# Designing a nanobody against a bacterial nicotinamide-nucleotide amidase

A surface that mixes greasy and polar groups poses a double problem: a binder must cover the hydrocarbon while finding partners for the polar atoms it takes out of water. Our site on a bacterial nicotinamide-nucleotide amidase is such a surface. Its helices present isoleucine, leucine and tyrosine alongside asparagine, glutamate and arginine, with loops nearby.

Target sequence: MTSLENQLAKLLQDHGLIIGTVESATGGMIAERLTSVSGASKYFKGGLVTYHNELKIRLCGVRYETLLAYGAVSPQVAEEMAAGGRKALGVDICLSDSGIAGPGGESAGKPVGLFYIGLATPEGVWSRKFIFKGNRGENRGQAVAAALKWAVEHLANG

Starting nanobody: QVQLVESGGGLVQAGGSLRLSCAASGRTFSLSLMGWFRQAPGKEREFVAAIMLLVGSTYYADSVKGRFTISRDNAKNTVYLQMNSLKPEDTAVYYCAAADDFDDISVEEEYDYWGQGTQVTVSS

Predicted structure:
């Protein structure tokens, strides 16, 4: 089977679309996968790693009120990161992540392995929730795969 | 690695004004947030005001809104608290505080660095 990054690269080029990323818990690993395909500059413009909340606000325009109300690991912040990143990077599509890779970092109602992936396109902004069951590295890798898979699904369906 | 030094405290009559200063030194490039807390005798330390250093947004406790203004001098790593229409209940030790990152700017546990405090006394 063709890798997710190769499938996404083909779909982006076939549609003439440019993608960017705003990553937190994945630490740049989504961008790494996107750039692992030769010729990536044709469809990937760049990414931000907004590890501290202040950078989510400053670079992506995430609202402090959203962070206060829902926390950084939330559908609302993941959506604002994706939408803000799309605008800040000047791209057609933006993927974002916010999550708790572990081994610690859980809070009430937010277990280790909880991730929200954001997707922003000209049609709208959405998020998806995942709870992964691995160690830190596995959770981060699964979040990357989930993000790439969602972008492939979105573009393949239309 | 960050030192905070407050100045500008003193005695002032009710209705008067006072301006506090907080000078930050050391590894200030990492700071995202600076603010003021105060502690009256026999009371817990409470949030007064904060400024997000890179975006410039300001936030205030309800008890000081409209009377106090937090501001910064970009060139000097200094934050100010302009206190107008002072009341006896504003009497407290005022502490400057700073943080590298934050979730809730009103929670003192979020702040990594603290000054020694400066006394403000408002007489009737």
């Amino acid at each position: 089977m063709t890798s997710l990054e190769n499938q996404l690269a083909k779909l982006l080029q076939d549609h003439g679309l440019i993608i960017g990323t705003v990553e937190s818990a994945t630490g740049g690993m989504i961008a790494e996968r996107l750039t692992s395909v030769s010729g990536a500059s044709k469809y990937f413009k760049g990414g931000l790693v907004t590890y501290h909340n202040e950078l989510k606000i400053r670079l992506c325009g995430v609202r402090y009120e959203t962070l206060l109300a829902y926390g950084a690991v939330s559908p609302q912040v993941a959506e604002e990161m994706a939408a803000g990143g799309r605008k800040a990077l000047g791209v057609d599509i933006c993927l974002s992540d916010s999550g708790i890779a572990g081994p610690g970092g859980e809070s009430a109602g937010k277990p280790v392995g909880l991730f929200y992936i954001g997707l922003a396109t000209p049609e709208g902004v959405w998020s998806r929730k995942f709870i992964f069951k691995g160690n830190r590295g596995e959770n981060r890798g699964q979040a990357v795969a989930a993000a790439l898979k969602w972008a492939v699904e979105h573009l393949a369906n239309g | 690695q960050v030192q905070l030094v407050e100045s500008g405290g003193g005695l002032v009559q009710a209705g008067g004004s006072l301006r506090l200063s907080c000078a930050a030194s050391g590894r200030t490039f990492s700071l995202s947030l600076m603010g003021w807390f105060r502690q009256a005798p026999g009371k817990e330390r409470e949030f007064v005001a904060a400024i997000m250093l890179l975006v410039g947004s300001t936030y205030y406790a309800d008890s000081v809104k409209g009377r106090f203004t937090i501001s910064r001098d970009n060139a000097k790593n200094t934050v100010y608290l302009q206190m107008n229409s002072l009341k006896p209940e504003d009497t407290a030790v005022y502490y400057c505080a700073a943080a590298d990152d934050f979730d809730d700017i009103s929670v003192e546990e979020e702040y990594d660095y603290w000054g020694q405090g400066t006394q403000v006394t408002v007489s009737s």

Residues are numbered sequentially along each chain, not by an antibody scheme. All structures and binding changes here are computed predictions, not laboratory measurements.

At the start, the nanobody's CDR1 loop rests Ser32 on target Glu54, while CDR2 lies over target Glu54, Ile57, Arg58 and Tyr64. CDR3 reaches target His52, Asn53 and Leu68, and its Phe102 sits against target Glu54, Ile57 and Tyr64. Each design mutates the nanobody and is compared with the parent, meaning the best design so far.

## Design 1: Y59F and D104E

Together, Y59F in CDR2 and D104E in CDR3 are predicted to be harmful. In the parent, binder Tyr59 lies against target Tyr64, and binder Asp104 against target Leu68. One mutation removes a hydroxyl and the other lengthens an acid. The mutant cannot be placed on the target with confidence, so we have no new contacts to interpret.

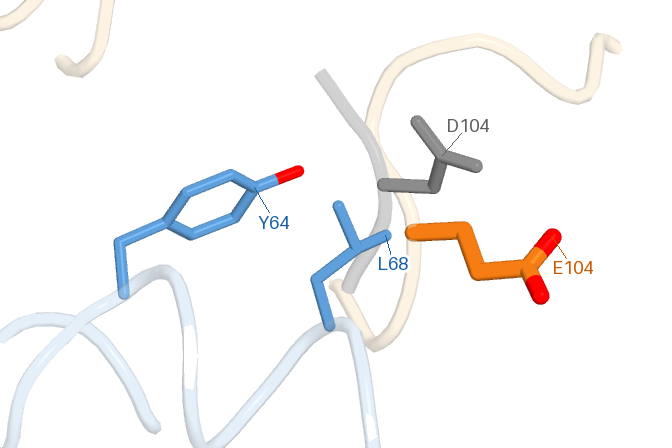
The D104E site near target Tyr64 and Leu68, with the old side chain gray, the new one orange and target residues blue. Only one of the repeated predictions is pictured each time, with dashes for its possible hydrogen bonds; a bond that most other predictions lack is treated as absent in the text.

## Design 2: S30M and D103E

S30M in CDR1 and D103E in CDR3 are predicted to boost binding greatly. Binder Ser30 has no stable contact, and methionine only grazes target His52. Binder Asp103 hydrogen-bonds to target Asn53, whereas glutamate lies against target Gly71 and bonds to the backbone of Ala72. Binder Ser32 also gains a hydrogen bond to target His52.

The extra methylene plausibly lets the carboxylate reach the target loop, though the two mutations are not tested separately. This design becomes the parent.

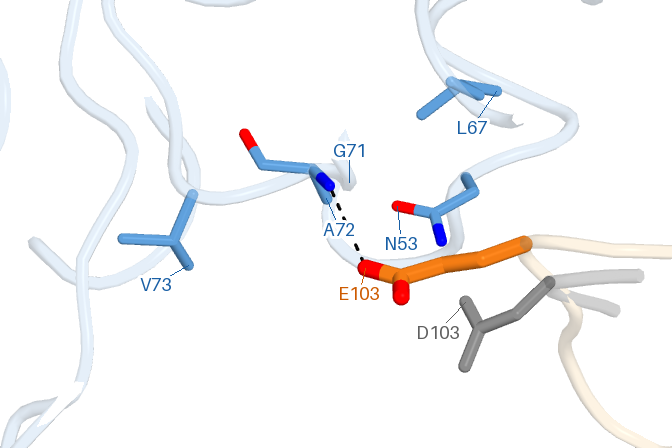
D103E beside target Asn53, Leu67, Gly71 and Ala72.

## Design 3: M30L and S32R

The CDR1 pair M30L and S32R is predicted to be very harmful. Leucine loses the methionine's faint touch on target His52. Binder Arg32 trades serine's hydrogen bond to that histidine for a salt bridge with target Glu54, but also approaches the like charge of target Arg58.

Binder Asp101 gains a bond to the backbone of target Glu54, yet binder Leu53 and Leu54 lose their backbone hydrogen bonds to that glutamate. A new salt bridge may not repay the disturbance around it.

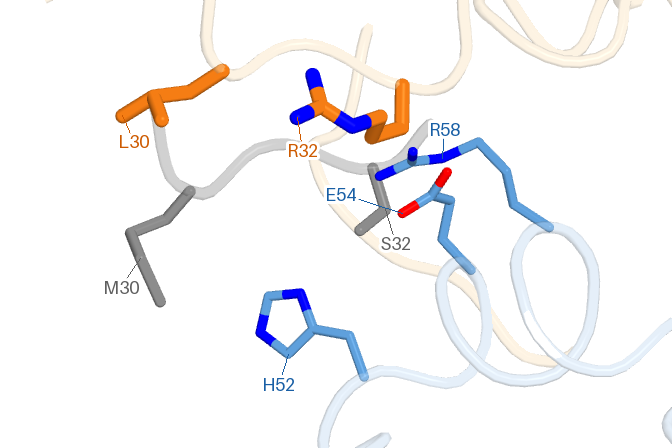
S32R and M30L with target His52, Glu54 and Arg58.

## Design 4: L53M and E103H

Combining L53M in CDR2 with E103H is predicted to diminish binding. Binder residue 53 keeps its backbone bond to target Glu54. Binder His103, however, leaves target Gly71 and Ala72, bonding instead to the backbone of Leu67 and resting on Leu68. Binder Asp101 also loses its packing against target Asn53. The helix contacts may be a poor substitute for glutamate's hold on the loop.

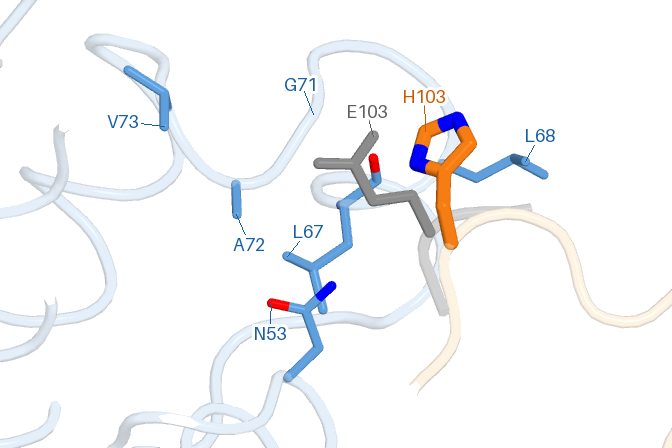
E103H among target Leu67, Leu68, Gly71 and Ala72.

## Design 5: D100Q and F102L

D100Q and F102L, both in CDR3, are predicted to diminish binding sharply. In the parent, the backbones of binder Asp100 and Phe102 bond to target His52 and Asn53, respectively, and the phenyl ring covers target Glu54 and Ile57. The mutant has no reliable modelled placement. Losing the ring or the charge could unsettle CDR3, but we cannot tell which matters.

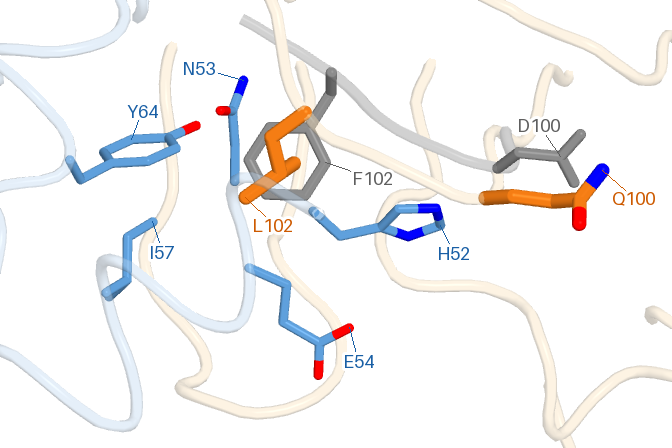
F102L and D100Q near target His52, Asn53, Glu54, Ile57 and Tyr64.

## Design 6: L53W and D104M

With L53W and D104M, the prediction is a large loss of binding. Binder Met104 rests on target Leu68 just as aspartate does, so the greasier side chain finds no new partner. Binder Trp53 only skims target Glu54, without leucine's backbone bond. The bulky indole may shift the CDR2 main chain.

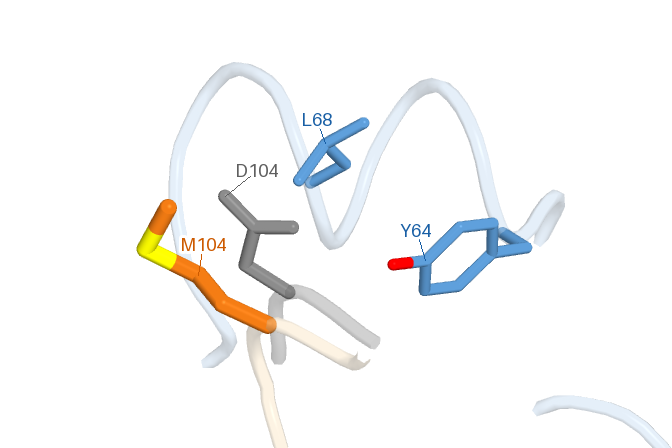
D104M next to target Tyr64 and Leu68.

## Design 7: L53F and V55K

Two CDR2 mutations, L53F and V55K, are predicted to be strongly harmful. In the parent, both positions make backbone bonds to target Glu54, and here neither does. Binder Phe53 hardly meets the glutamate. Binder Lys55 lies along target Ile57 and Arg58, where valine covers Glu54 and Arg58. A positive side chain beside an arginine may add to the cost.

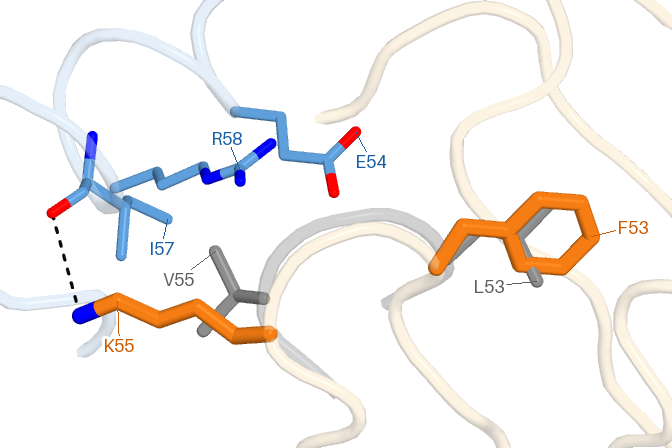
V55K and L53F with target Glu54, Ile57 and Arg58.

## Design 8: L53F and Y59A

Pairing L53F with Y59A is predicted to diminish binding severely. This time binder Phe53 keeps the backbone bond to target Glu54, so an aromatic ring here need not break it. Binder Ala59 is too short to reach target Tyr64 as tyrosine does, and binder Met52 loses contact with target Ile57. Thinner hydrophobic packing is a reasonable explanation, although L53F may contribute.

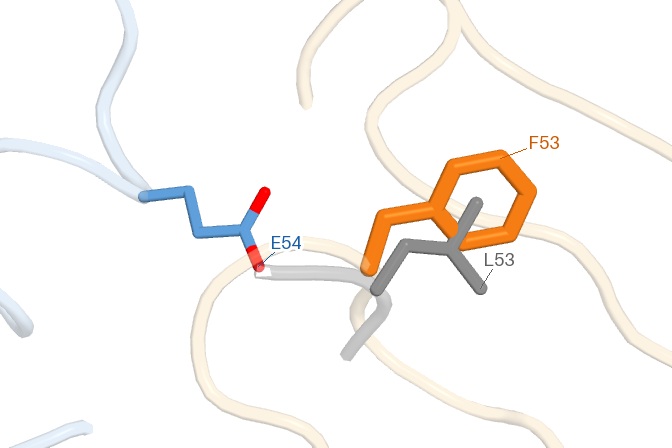
L53F beside target Glu54.

## Design 9: S57M and I105V

S57M in CDR2 and I105V in CDR3 are predicted to be helpful. Binder Ser57 has no lasting contact, and methionine just brushes target Ile57. Binder Val105, one carbon smaller than isoleucine, keeps both the packing and the backbone bond to target Tyr64. These small differences do not clearly explain the gain. Both mutations pass into the new parent.

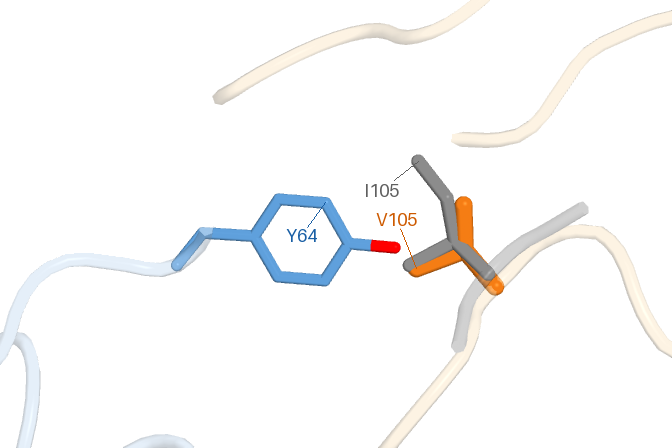
I105V against target Tyr64.

## Design 10: D104E and V105R

The neighboring mutations D104E and V105R are predicted to do considerable harm. Binder Glu104 still touches target Leu68, and binder Arg105 retains valine's interactions with target Tyr64. Elsewhere, binder Glu103 gains a backbone bond to that tyrosine, while binder Ser32 and Phe102 stop packing against target Glu54. The longer side chains may displace the nanobody enough to loosen the center of the interface.

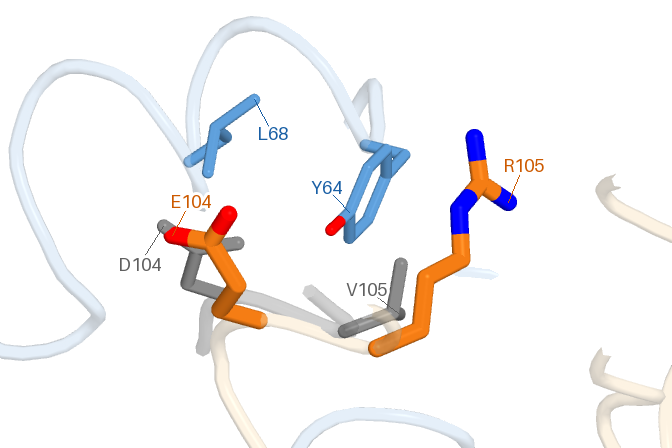
V105R and D104E with target Tyr64 and Leu68.

## Design 11: L54V and F102M

Binding is predicted to diminish greatly with L54V in CDR2 and F102M. Binder Val54 keeps leucine's contacts with target Glu54 and Arg58, although binder Leu53 loses its backbone bond. In this parent, binder Phe102 spans target Glu54, Ile57, Tyr64 and Leu67. Methionine keeps the backbone bond to target Asn53 but packs only on Asn53 and Glu54. A flexible chain seems a poor replacement for a broad ring on this hydrophobic patch.

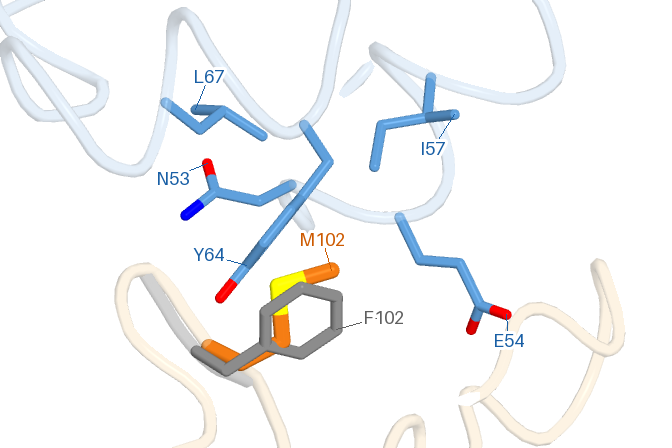
F102M among target Asn53, Glu54, Ile57, Tyr64 and Leu67.

## Design 12: L54A and F102V

L54A and F102V shrink the same positions and are predicted to be highly harmful. Binder Ala54 scarcely reaches target Glu54 and Arg58. Binder Val102 still bonds to target Asn53, but packs only on Tyr64.

The backbone bonds from binder residues 53 to 55 to target Glu54 disappear, as does the bond from binder Ser32 to target His52, though binder Asp101 gains one to the Glu54 backbone. Hydrophobic bulk probably helps hold the polar groups in position.

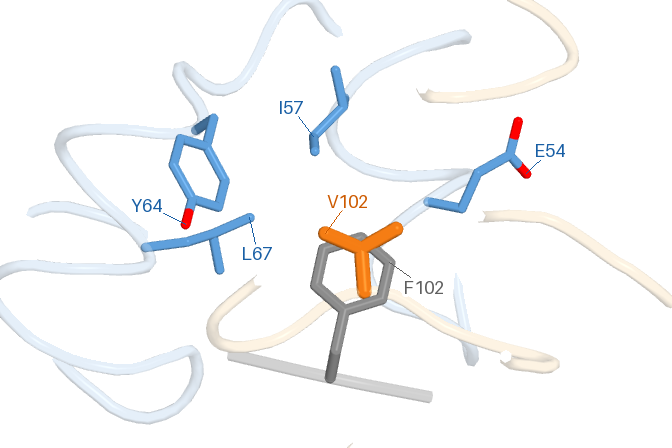
F102V near target Glu54, Ile57, Tyr64 and Leu67.

## Design 13: S32V and M57R

For S32V with M57R, the predicted effect is very harmful. Binder Arg57 replaces a glancing contact with a salt bridge to target Glu65. Binder Val32 still touches target Glu54 but has no hydroxyl to offer His52.

As in design 3, binder Asp101 gains a bond to the target Glu54 backbone while binder Leu53 and Leu54 lose theirs to that residue. Binder Met52 also leaves target Ile57. The repeated pattern suggests that serine helps seat CDR2.

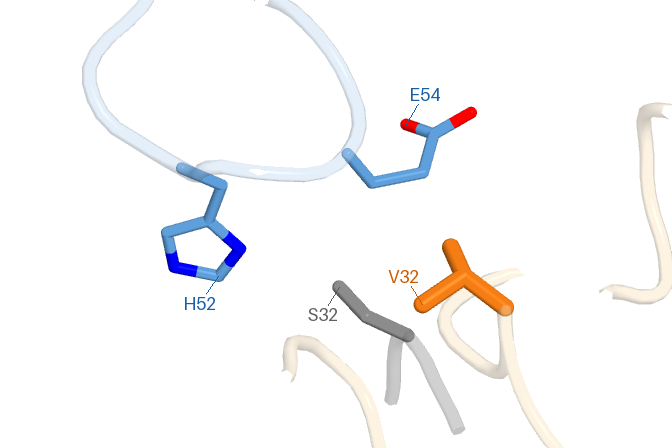
S32V with target His52 and Glu54.

## Design 14: S32T and E103K

S32T together with E103K is predicted to diminish binding substantially. Binder Thr32 touches target His52 and Glu54 but, despite its hydroxyl, lacks serine's hydrogen bond. Binder Lys103 gives up glutamate's contacts with target Leu67, Gly71 and Ala72 and only grazes Asn53, Tyr64 and Leu68. Binder Leu54 also slips off target Arg58. Lysine's ammonium group cannot accept a hydrogen bond, which may explain its departure from the loop.

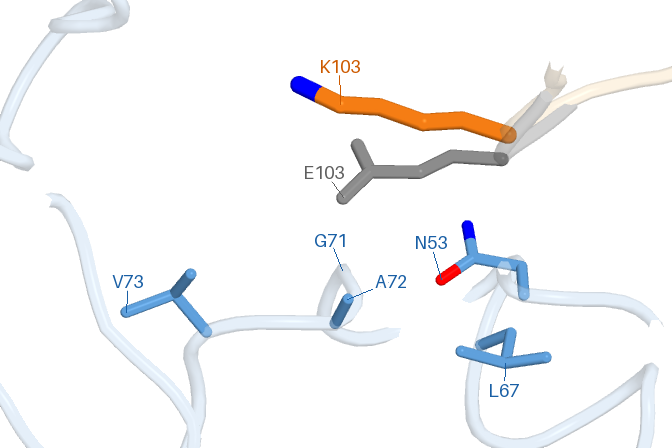
E103K beside target Asn53, Leu67, Gly71 and Ala72.

## Design 15: Y59F and V107A

Y59F, now accompanied by V107A in CDR3, is predicted to boost binding. Binder Phe59 lies against target Tyr64 as tyrosine does, so this contact needs no hydroxyl. Binder residue 107 has no steady contact before or after, and the contacts leave the gain unexplained. In hindsight, D104E is the likelier problem in design 1, though the parent differs. This design is the new parent.

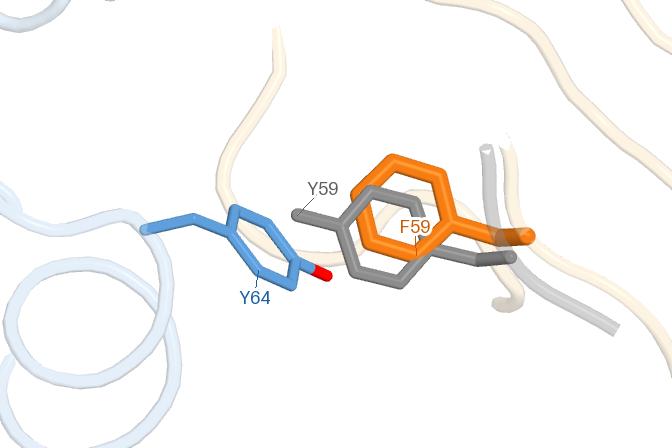
Y59F against target Tyr64.

## Design 16: D101N and E103K

D101N and E103K are predicted to be very harmful in combination. Binder Asn101 keeps aspartate's contact with target His52 and its bond to the Asn53 backbone, but no longer packs on Asn53. Binder Lys103 again fails to bond to target Ala72, and binder Ser32 loses its bond to target His52. Both lysine designs thus point toward a preference for glutamate, although neither isolates it.

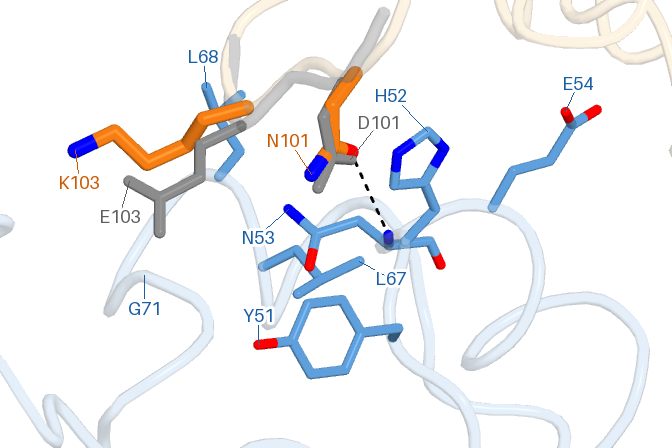
E103K and D101N with target His52, Asn53, Leu67, Leu68 and Gly71.

## The resulting nanobody

Design 15 is the best overall, carrying S30M, S57M, Y59F, D103E, I105V and V107A. Its interface is modelled with confidence, and it is predicted to bind far better than the starting nanobody.

Final sequence: QVQLVESGGGLVQAGGSLRLSCAASGRTFMLSLMGWFRQAPGKEREFVAAIMLLVGMTFYADSVKGRFTISRDNAKNTVYLQMNSLKPEDTAVYYCAAADDFEDVSAEEEYDYWGQGTQVTVSS

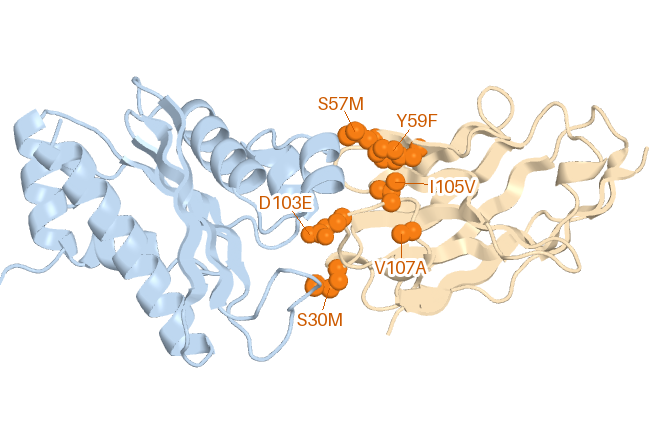
The final complex, with the target pale blue, the binder pale orange and side chains that differ from the start as orange spheres.

## What this target wants

Because the mutations come in pairs, preferences at single positions are inferences. The predictions favor a hydrophobic cover for target Tyr64 and its neighbors: phenylalanine at binder 102, an aromatic ring at 59, methionine at 52, and valine or isoleucine at 105.

Around that cover, they favor well-placed hydrogen bonds. Binder Ser32 pairs with target His52, binder Asp100 and Asp101 engage target His52 and Asn53, and binder Glu103 reaches the backbone of target Ala72. Binder Leu53, Leu54 and Val55 present their main chain to target Glu54, with the latter two also packing on Arg58. Aspartate remains the best-supported choice at binder 104, beside target Leu68.

The predictions disfavor smaller replacements for binder Phe102, alanine at 54 or 59, aromatic bulk at 53, and larger side chains at 32. Every design that adds lysine or arginine is predicted to bind much worse, even when it forms a salt bridge, so a new contact should always be weighed against those it displaces.